The target was a bacterial nitrogen regulatory protein.

Target sequence: MNISDNLVKDLVIHELASSGKAEVLKEMVSALKATGFEFDVEKALGVLNDREKLGTTGIGDGIAIPHGKLECLEEIVVIVGRSRDGVDFESLDMKPCKIFFMVLAPEQGAGAHLKVLAQISRQLKDEAFRQAFIDTNDKQELLNLLGVS

Starting minibinder sequence: MTLLERALEAYRANPDEPIDAVYEVLKDEPDEAQQAAFDYLEREVGNARFLFDFPERVGDEIERREQ

Backbone model:
Amino acid sequence: MNISDNLVKDLVIHELASSGKAEVLKEMVSALKATGFEFDVEKALGVLNDREKLGTTGIGDGIAIPHGKLECLEEIVVIVGRSRDGVDFESLDMKPCKIFFMVLAPEQGAGAHLKVLAQISRQLKDEAFRQAFIDTNDKQELLNLLGVS
Amino acid sequence: MTLLERALEAYRANPDEPIDAVYEVLKDEPDEAQQAAFDYLEREVGNARFLFDFPERVGDEIERREQ
């Protein structure tokens, strides 16, 4: 099982421009819109924000896994972002988040969502991988680290 | 008790090892049922510990079986 199975190079953002929580969610959702995929951006942001209200997805160690269900999807979409200096994401450890994996899942066929989160969680448990992710110097290095062709 | 109620009770009754307790309830259920329980518990528990730790536990078992 490999983290790259659900990754697409056009949805990997090497350097996030945002410094705040609402900004970074909008930036990442905008990357999906930019691929030409038709969806309701405001609804996607609403779903993501509603999930954050249950408790931050900034889980510590510089990691955020924003997620939500979006009924217009037929398959899981993962958007990846790196912020070298960090985003204020109201993380549990009160530190900036530098590693973002946004997971948008369809309402139906939900059995795959947990497995995608399992792939992400196991990879991000590895401190050496997290440091390499943060230290990449360009998009191609990040893509190579993630195993995305 | 329903599967979802059993999973939530397992979490709350085992504060020292809540993730393993939930996994024991869910491990033999179909993927759809595990996902439904994860979604339910995520809402009811409302903390990032469960969000990361339970999927990690699922991944650990998948990797162990593949060895």
């Amino acid at each position: 099982m490999n983290i790259s199975d659900n990754l697409v190079k056009d949805l990997v953002i090497h350097e996030l421009a945002s410094s705040g929580k609402a900004e970074v969610l909008k930036e990442m959702v905008s990357a999906l819109k930019a691929t030409g995929f038709e969806f309701d951006v405001e609804k996607a942001l609403g779903v993501l924000n509603d999930r954050e209200k249950l408790g931050t997805t900034g889980i510590g160690d510089g990691i955020a896994i924003p997620h939500g269900k979006l009924e217009c999807l037929e398959e899981i979409v993962v958007i990846v972002g790196r912020s070298r200096d960090g985003v204020d994401f109201e993380s549990l450890d009160m530190k900036p988040c530098k590693i973002f994996f946004m997971v948008l899942a369809p309402e139906q066929g939900a059995g795959a969502h947990l497995k995608v989160l399992a792939q992400i969680s196991r990879q991000l448990k590895d401190e050496a991988f997290r440091q390499a992710f943060i230290d990449t110097n360009d998009k191609q290095e990040l893509l190579n680290l993630l195993g995305v062709s | 008790m329903t599967l979802l109620e059993r999973a939530l009770e397992a979490y709350r009754a085992n504060p020292d090892e809540p993730i393993d307790a939930v996994y024991e309830v869910l491990k033999d259920e179909p993927d759809e049922a595990q996902q439904a329980a994860f979604d339910y518990l995520e809402r009811e528990v409302g903390n990032a510990r469960f969000l990361f730790d339970f999927p990690e536990r699922v991944g650990d078992e998948i990797e162990r079986r593949e060895q």

Every structure and outcome described here reflects a computational prediction of the interface rather than a laboratory measurement.

The first variant, Gln35Leu in the binder's third helix, was predicted to diminish binding relative to the starting design, which served as the reference. Glutamine had rested against target Gly111, His113 and Leu114 and hydrogen-bonded to the backbone of the latter two. Leucine still touched Gly111 and Leu114, but its side chain cannot form hydrogen bonds, a likely reason for the loss.

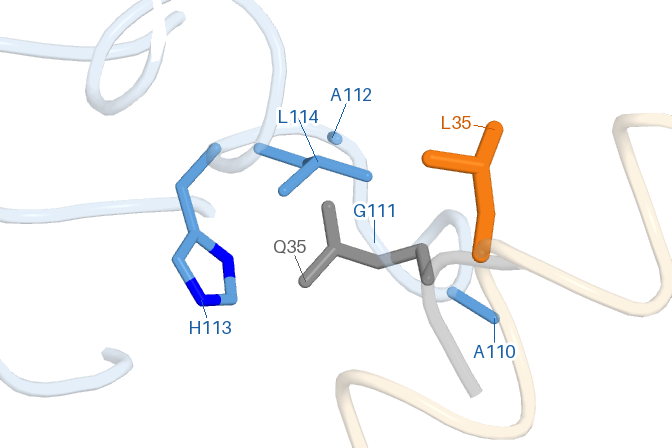
Gln35Leu beside target Gly111, His113 and Leu114, with the old side chain in gray, the new one in orange and target residues in blue. Only one of the repeated predictions is pictured each time, with dashes for its possible hydrogen bonds; a bond that most other predictions lack is treated as absent in the text.

Phe52Asp/Phe54Lys, in the fourth helix, was predicted to be deleterious. Binder Phe52 had lain against target Ile59, Ile65 and Ser121, and Phe54 against target Leu114. Neither charged replacement found a steady partner, and the binder adopted a different pose. This largely nonpolar surface probably offered little compensation for stripping water from charged groups.

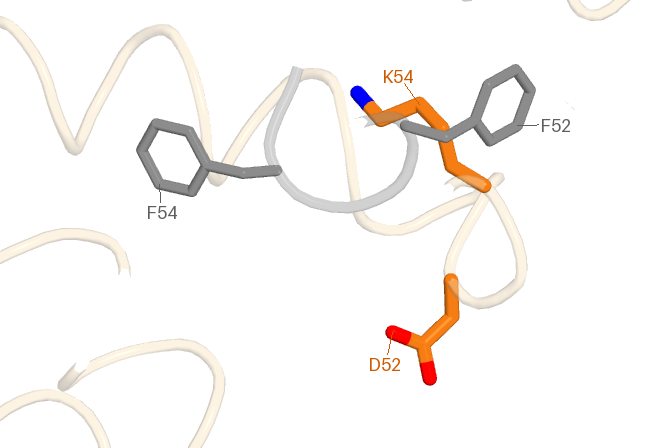
Phe52Asp/Phe54Lys, with the old binder superimposed on the new pose.

Pairing mutations in the third and fourth helices, Asp39Met/Gly59Ser was predicted to diminish binding. Methionine traded a salt bridge with target Lys69 for contact with target His113, while serine, like the glycine before it, only grazed the target around Ala118 and Arg122. The missing charge pair is a plausible cause, although neither mutation was tested alone.

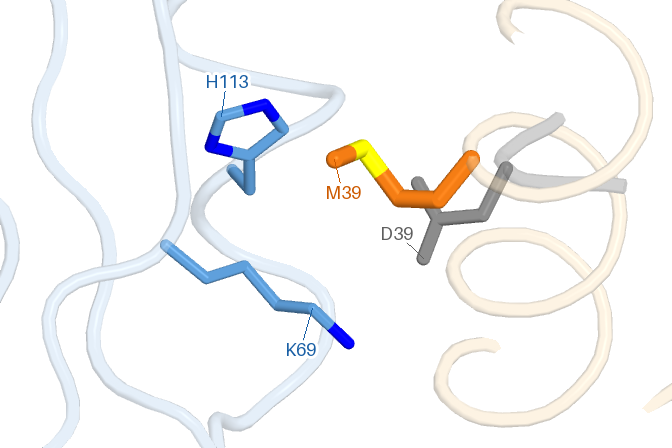
Asp39Met with target Lys69 and His113.

For Glu42Leu, in the third helix, the predicted effect was deleterious. Glutamate had formed a salt bridge with target Arg51 and a hydrogen bond with target His67, whereas leucine hardly reached either. This polar part of the site appeared to need the carboxylate, for which a hydrocarbon of similar size was a poor substitute.

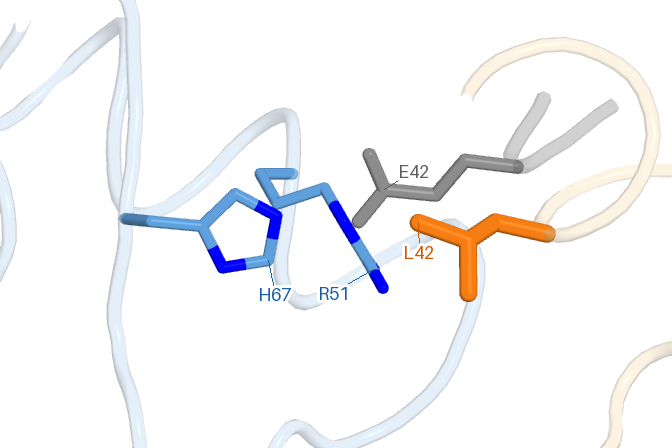
Glu42Leu next to target Arg51 and His67.

Asp31Glu, earlier in the same helix, was predicted to be neutral. The longer acid preserved the salt bridge with target Lys115, suggesting that the flexible lysine could accommodate either length. With no advantage to keep, the starting design remained the reference.

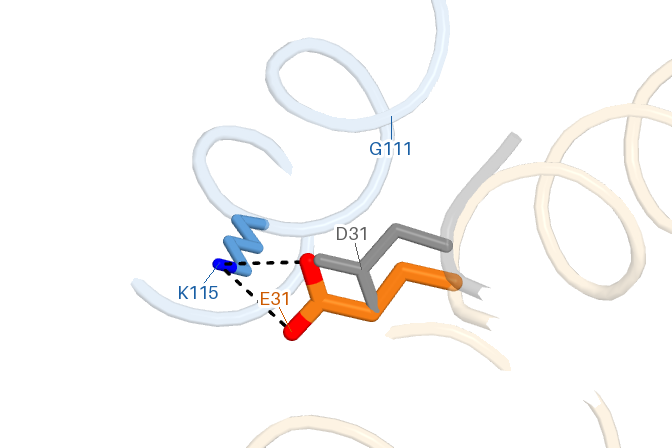
Asp31Glu near target Gly111 and Lys115.

Gly46Ala/Glu56Arg, altering a loop and the fourth helix, was predicted to diminish binding sharply. The variant could not be placed reliably on the target, so its contacts were unknown. Previously, Gly46 had skimmed target Leu54 and Glu56 had formed a salt bridge with target Lys125. Arginine might have repelled that lysine, or alanine might have strained a loop suited to glycine.

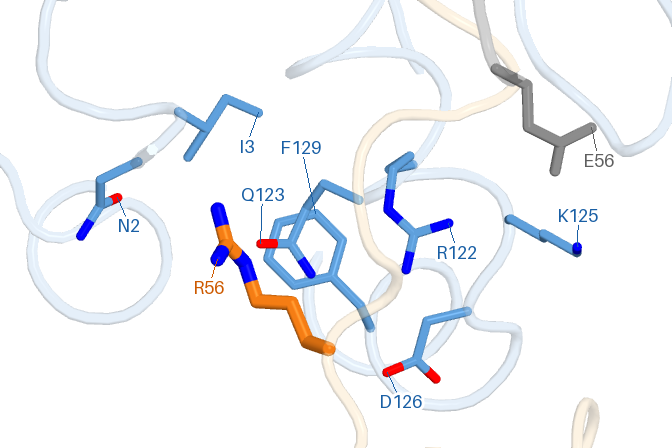
Glu56Arg, overlaid on the earlier design's pose, among target residues including Arg122, Lys125 and Asp126.

Phe38Trp/Ala48Glu, spanning the third and fourth helices, was predicted to be strongly deleterious, and it too lacked a dependable pose. Phe38 had contacted target Leu114 and Leu117, and Ala48 had sat against target Ile59 and Leu92. A larger ring may have crowded the first patch, or a charge may have been unwelcome at the second.

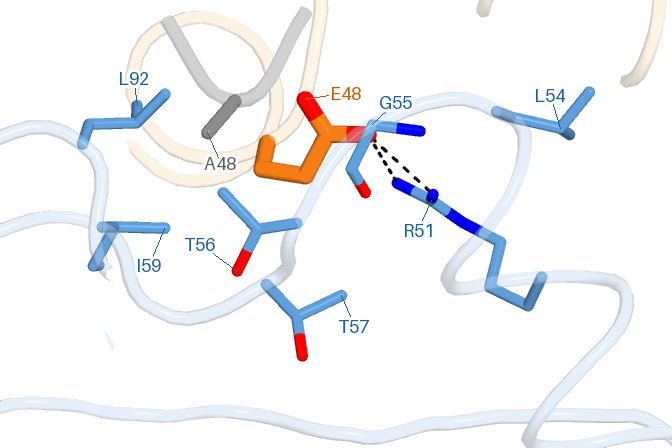
Ala48Glu amid target residues including Thr57, Ile59 and Leu92.

Binding was predicted to diminish with Glu42Pro/Leu51Met, in the third and fourth helices. Methionine kept leucine's contacts with target Thr57 and His67 and added Ile59, but proline gave up the polar bonds to target Arg51 and His67. As with Glu42Leu, removing the acid was a likely cost, and proline can also distort a helix.

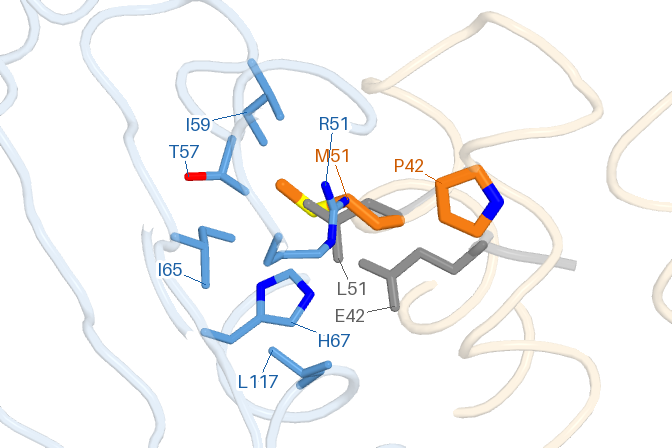
Glu42Pro/Leu51Met with target Arg51, Thr57, Ile59 and His67.

The third-helix pair Asp31Trp/Gln35His was predicted to be deleterious. Tryptophan lost the salt bridge to target Lys115 and made no lasting contact in return. Histidine hydrogen-bonded to the backbone of target Gly111 in place of His113 and Leu114. Either the lost charge or the shifted hydrogen bonding could have been responsible.

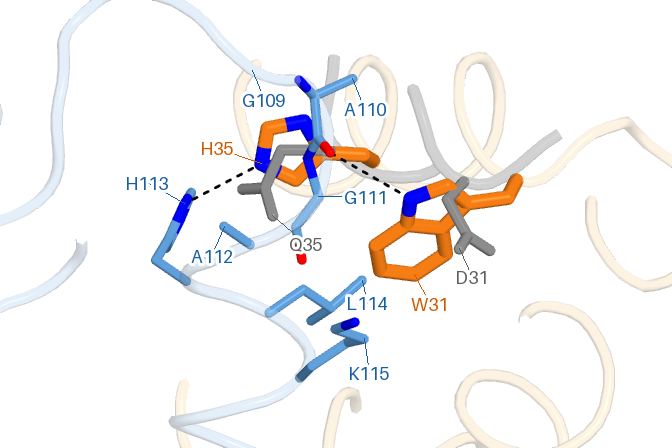
Asp31Trp/Gln35His along the target segment from Gly109 to Lys115.

Arg43Phe/Ala48Tyr, on either side of the loop joining the third and fourth helices, was predicted to diminish binding. Phenylalanine settled against target Leu54, which arginine had only brushed. Tyrosine kept alanine's contact with target Leu92 but lost Ile59, perhaps because the large ring could not sit where a methyl group had.

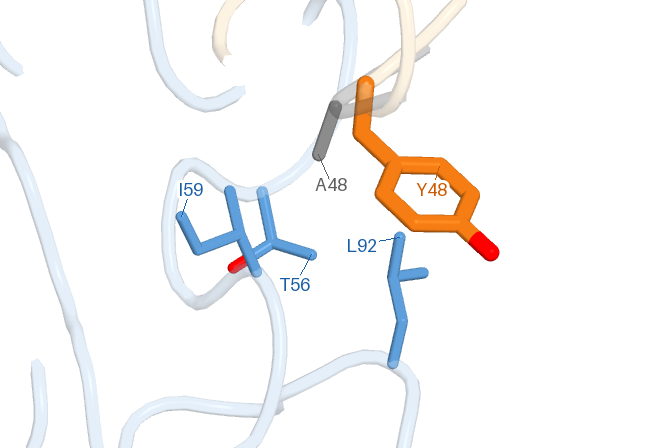
Ala48Tyr beside target Thr56, Ile59 and Leu92.

Arg43Lys, in the third helix, was predicted to leave binding essentially unchanged and was not retained. Both positively charged side chains made only glancing contact with target Leu54, so this conservative exchange at the rim probably had little to alter.

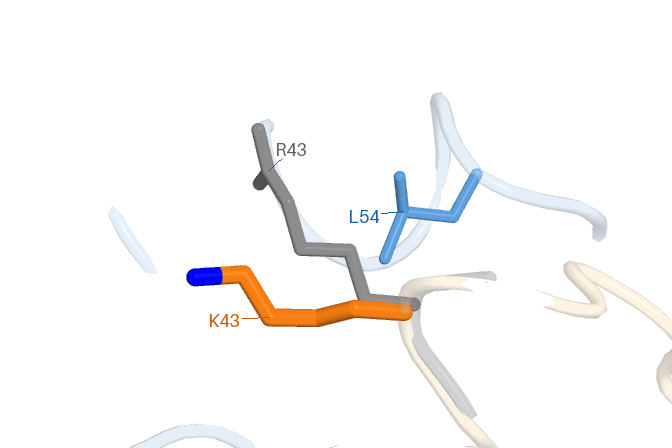
Arg43Lys near target Leu54.

In the fourth helix, Gly59Gln was predicted to be deleterious. Glutamine pressed against target Ala118 and Arg122, which glycine had scarcely reached, while binder Val58 lost contact with target Leu114. Filling the space was evidently not enough, possibly because the polar amide entered the interface without gaining a hydrogen bond to the target.

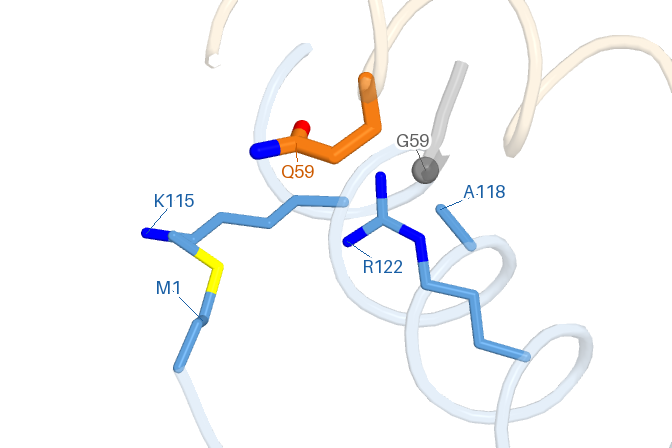
Gly59Gln with target Met1, Lys115, Ala118 and Arg122.

Gln34Phe, in the third helix, was predicted to boost binding and became the new reference. Both the old and new residues only grazed target Leu114, so direct contact did not explain the gain. Elsewhere, binder Phe52 reached target Lys125 and binder Asp53 formed a salt bridge with it, while binder Gln35 lost its hydrogen bond to the Leu114 backbone. The ring may have subtly changed how the helices sat.

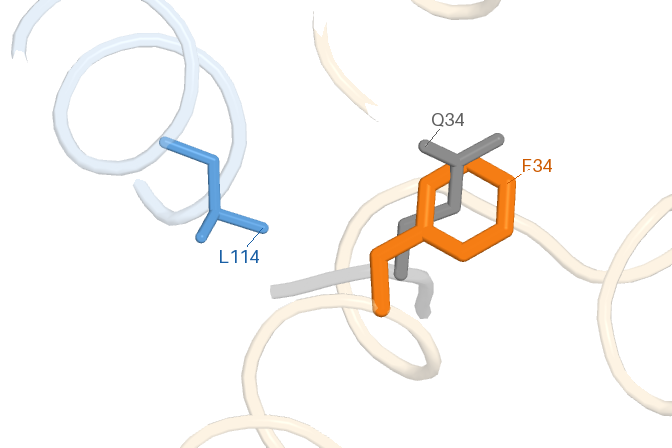
Gln34Phe beside target Leu114.

On this new background, the fourth-helix mutation Glu56Gln was predicted to be neutral and was not carried forward. A hydrogen bond replaced the salt bridge to target Lys125, and glutamine also leaned against target Arg122. A negative charge thus seemed dispensable here when a polar interaction remained.

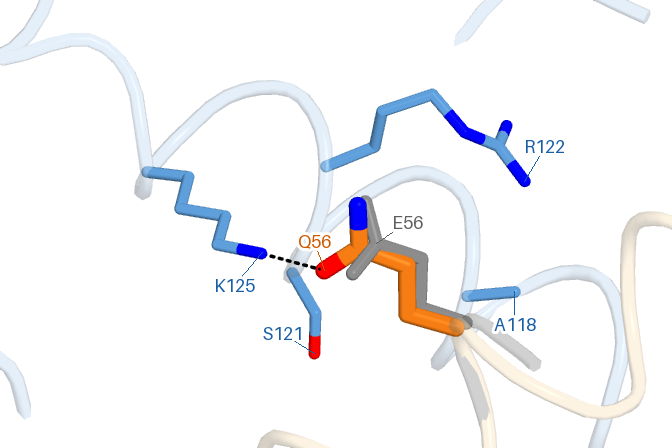
Glu56Gln with target Ala118, Ser121, Arg122 and Lys125.

Gln35Arg/Glu63Asp, in the third and fourth helices, was predicted to diminish binding. Aspartate turned a simple contact with target Lys115 into a salt bridge. Arginine, however, abandoned target Leu114 for Ala110 and Gly111, hydrogen-bonding to the latter's backbone and bringing its positive charge close to Lys115. That repulsion may have outweighed the new bonds.

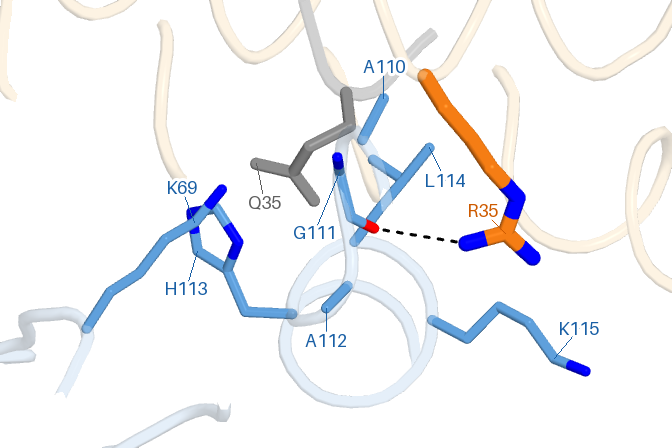
Gln35Arg near target Lys69 and the stretch from Ala110 to Lys115.

Pro55Ser, within the fourth helix, was predicted to be beneficial and joined Gln34Phe in the reference. Proline had touched target Leu114 and Leu117, and serine kept only Leu117. Neighboring contacts shifted: binder Phe38 gained target His113 and binder Phe52 gained target Ile120, while binder Ala48 left its hydrophobic patch. Removing proline may have relaxed the helix, since serine's own contacts offered no clear explanation.

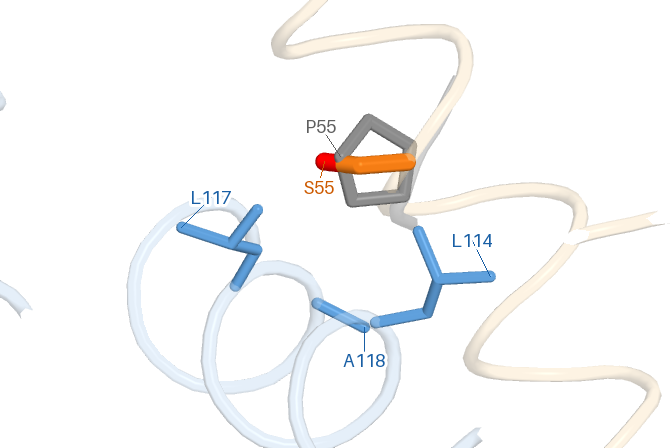
Pro55Ser facing target Leu114, Leu117 and Ala118.

Arg49Ser/Gly59Leu, both in the fourth helix, was predicted to boost binding, and the pair was carried forward. Serine surrendered arginine's salt bridge with target Asp61 and most of its contact with target Ile59. Leucine nestled among target Lys115, Ala118, Gln119 and Arg122, where glycine had offered almost nothing. Their methyl and methylene groups may suit a nonpolar residue better than the glutamine tried earlier, although leucine's contribution was not isolated.

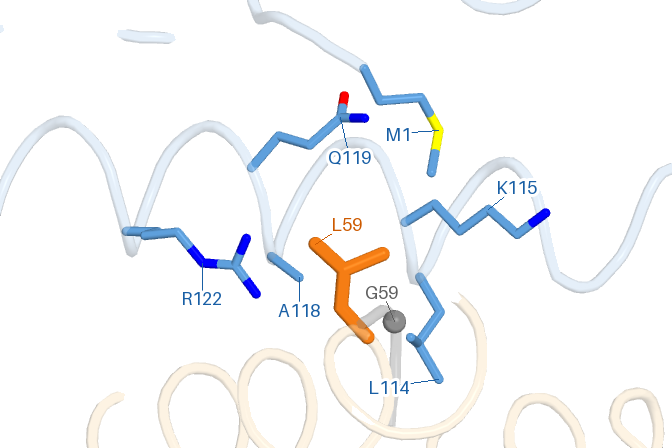
Gly59Leu among target residues including Lys115, Ala118, Gln119 and Arg122.

At the neighboring position, Val58Phe was predicted to be deleterious. Phenylalanine met target Leu114 just as valine had, but binder Leu59 lost contact with target Lys115. Salt bridges from binder Glu63 to target Arg122 and from binder Glu66 to target Lys115 also disappeared, suggesting that the extra bulk nudged the end of the helix away.

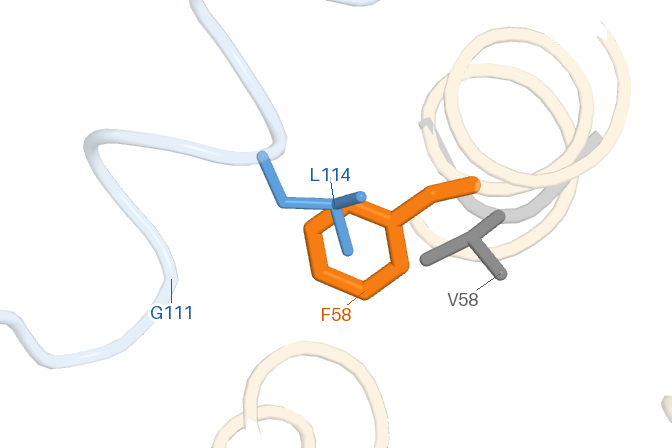
Val58Phe with target Gly111 and Leu114.

Ser55Phe, also in the fourth helix, was predicted to diminish binding greatly. In the current reference, serine lay against target Leu114 and Ala118, and phenylalanine retained only Leu114. Hydrogen bonds from the binder's Gly46 backbone to target Arg51 and from binder Glu56 to target Ser121 were lost as well. A space that accepted proline and serine was probably too tight for an aromatic ring.

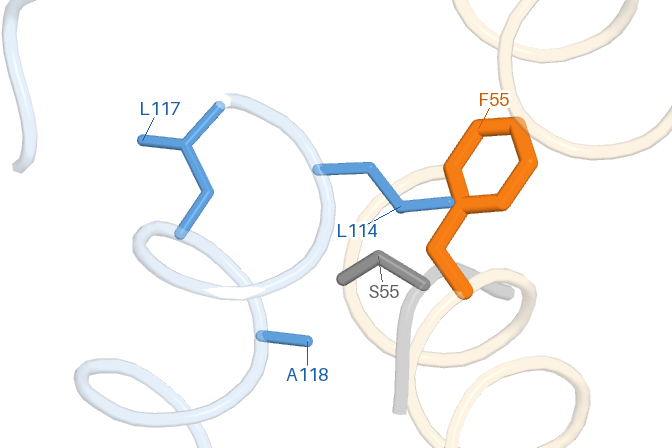
Ser55Phe beside target Leu114, Leu117 and Ala118.

The best design overall carried Gln34Phe/Arg49Ser/Pro55Ser/Gly59Leu. Its interface was modelled with confidence, and together the mutations were predicted to boost binding greatly over the start.

Final sequence: MTLLERALEAYRANPDEPIDAVYEVLKDEPDEAFQAAFDYLEREVGNASFLFDFSERVLDEIERREQ

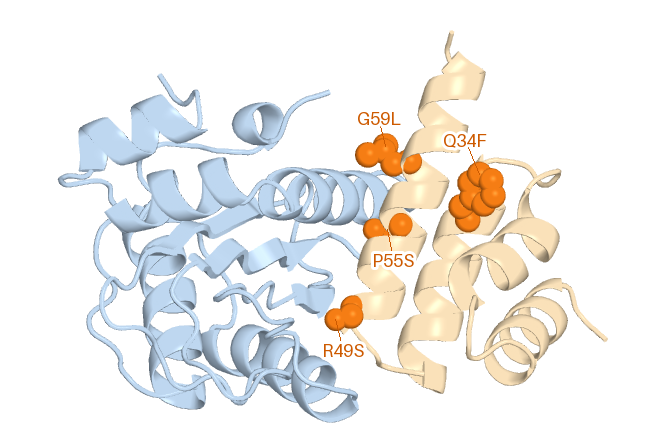
The final complex, with the target in pale blue, the binder in pale orange and side chains that differ from the start as orange spheres.

Taken together, the predictions favored a binder whose third and fourth helices covered the target's nonpolar surface. Binder Phe38 and Val58 lay against target Leu114, and binder Phe52 reached target Ile59, Ile65 and Leu117. Size mattered, with a small residue preferred at binder position 55 and valine preferred over phenylalanine at 58. Leucine at 59 was favored in combination with serine at 49, and phenylalanine at 34 seemed to help indirectly.

Around that core, the favored design met the target's positive charges with acids: binder Asp39 with Lys69, Glu42 with Arg51, Asp53 and Glu56 with Lys125, Asp60 and Glu63 with Arg122, and Glu66 with Lys115. Glutamine was tolerated at binder position 56, and every variant replacing binder Gln35, beside the target backbone, fared worse. The predictions argued against removing the acid at binder position 42, placing glutamine at 59 or putting phenylalanine at 55 or 58. Less certainly, because the mutations came in pairs, they also disfavored charges at binder positions 48, 52 and 54 and a positive residue at 35 or 56, close to the target's lysines.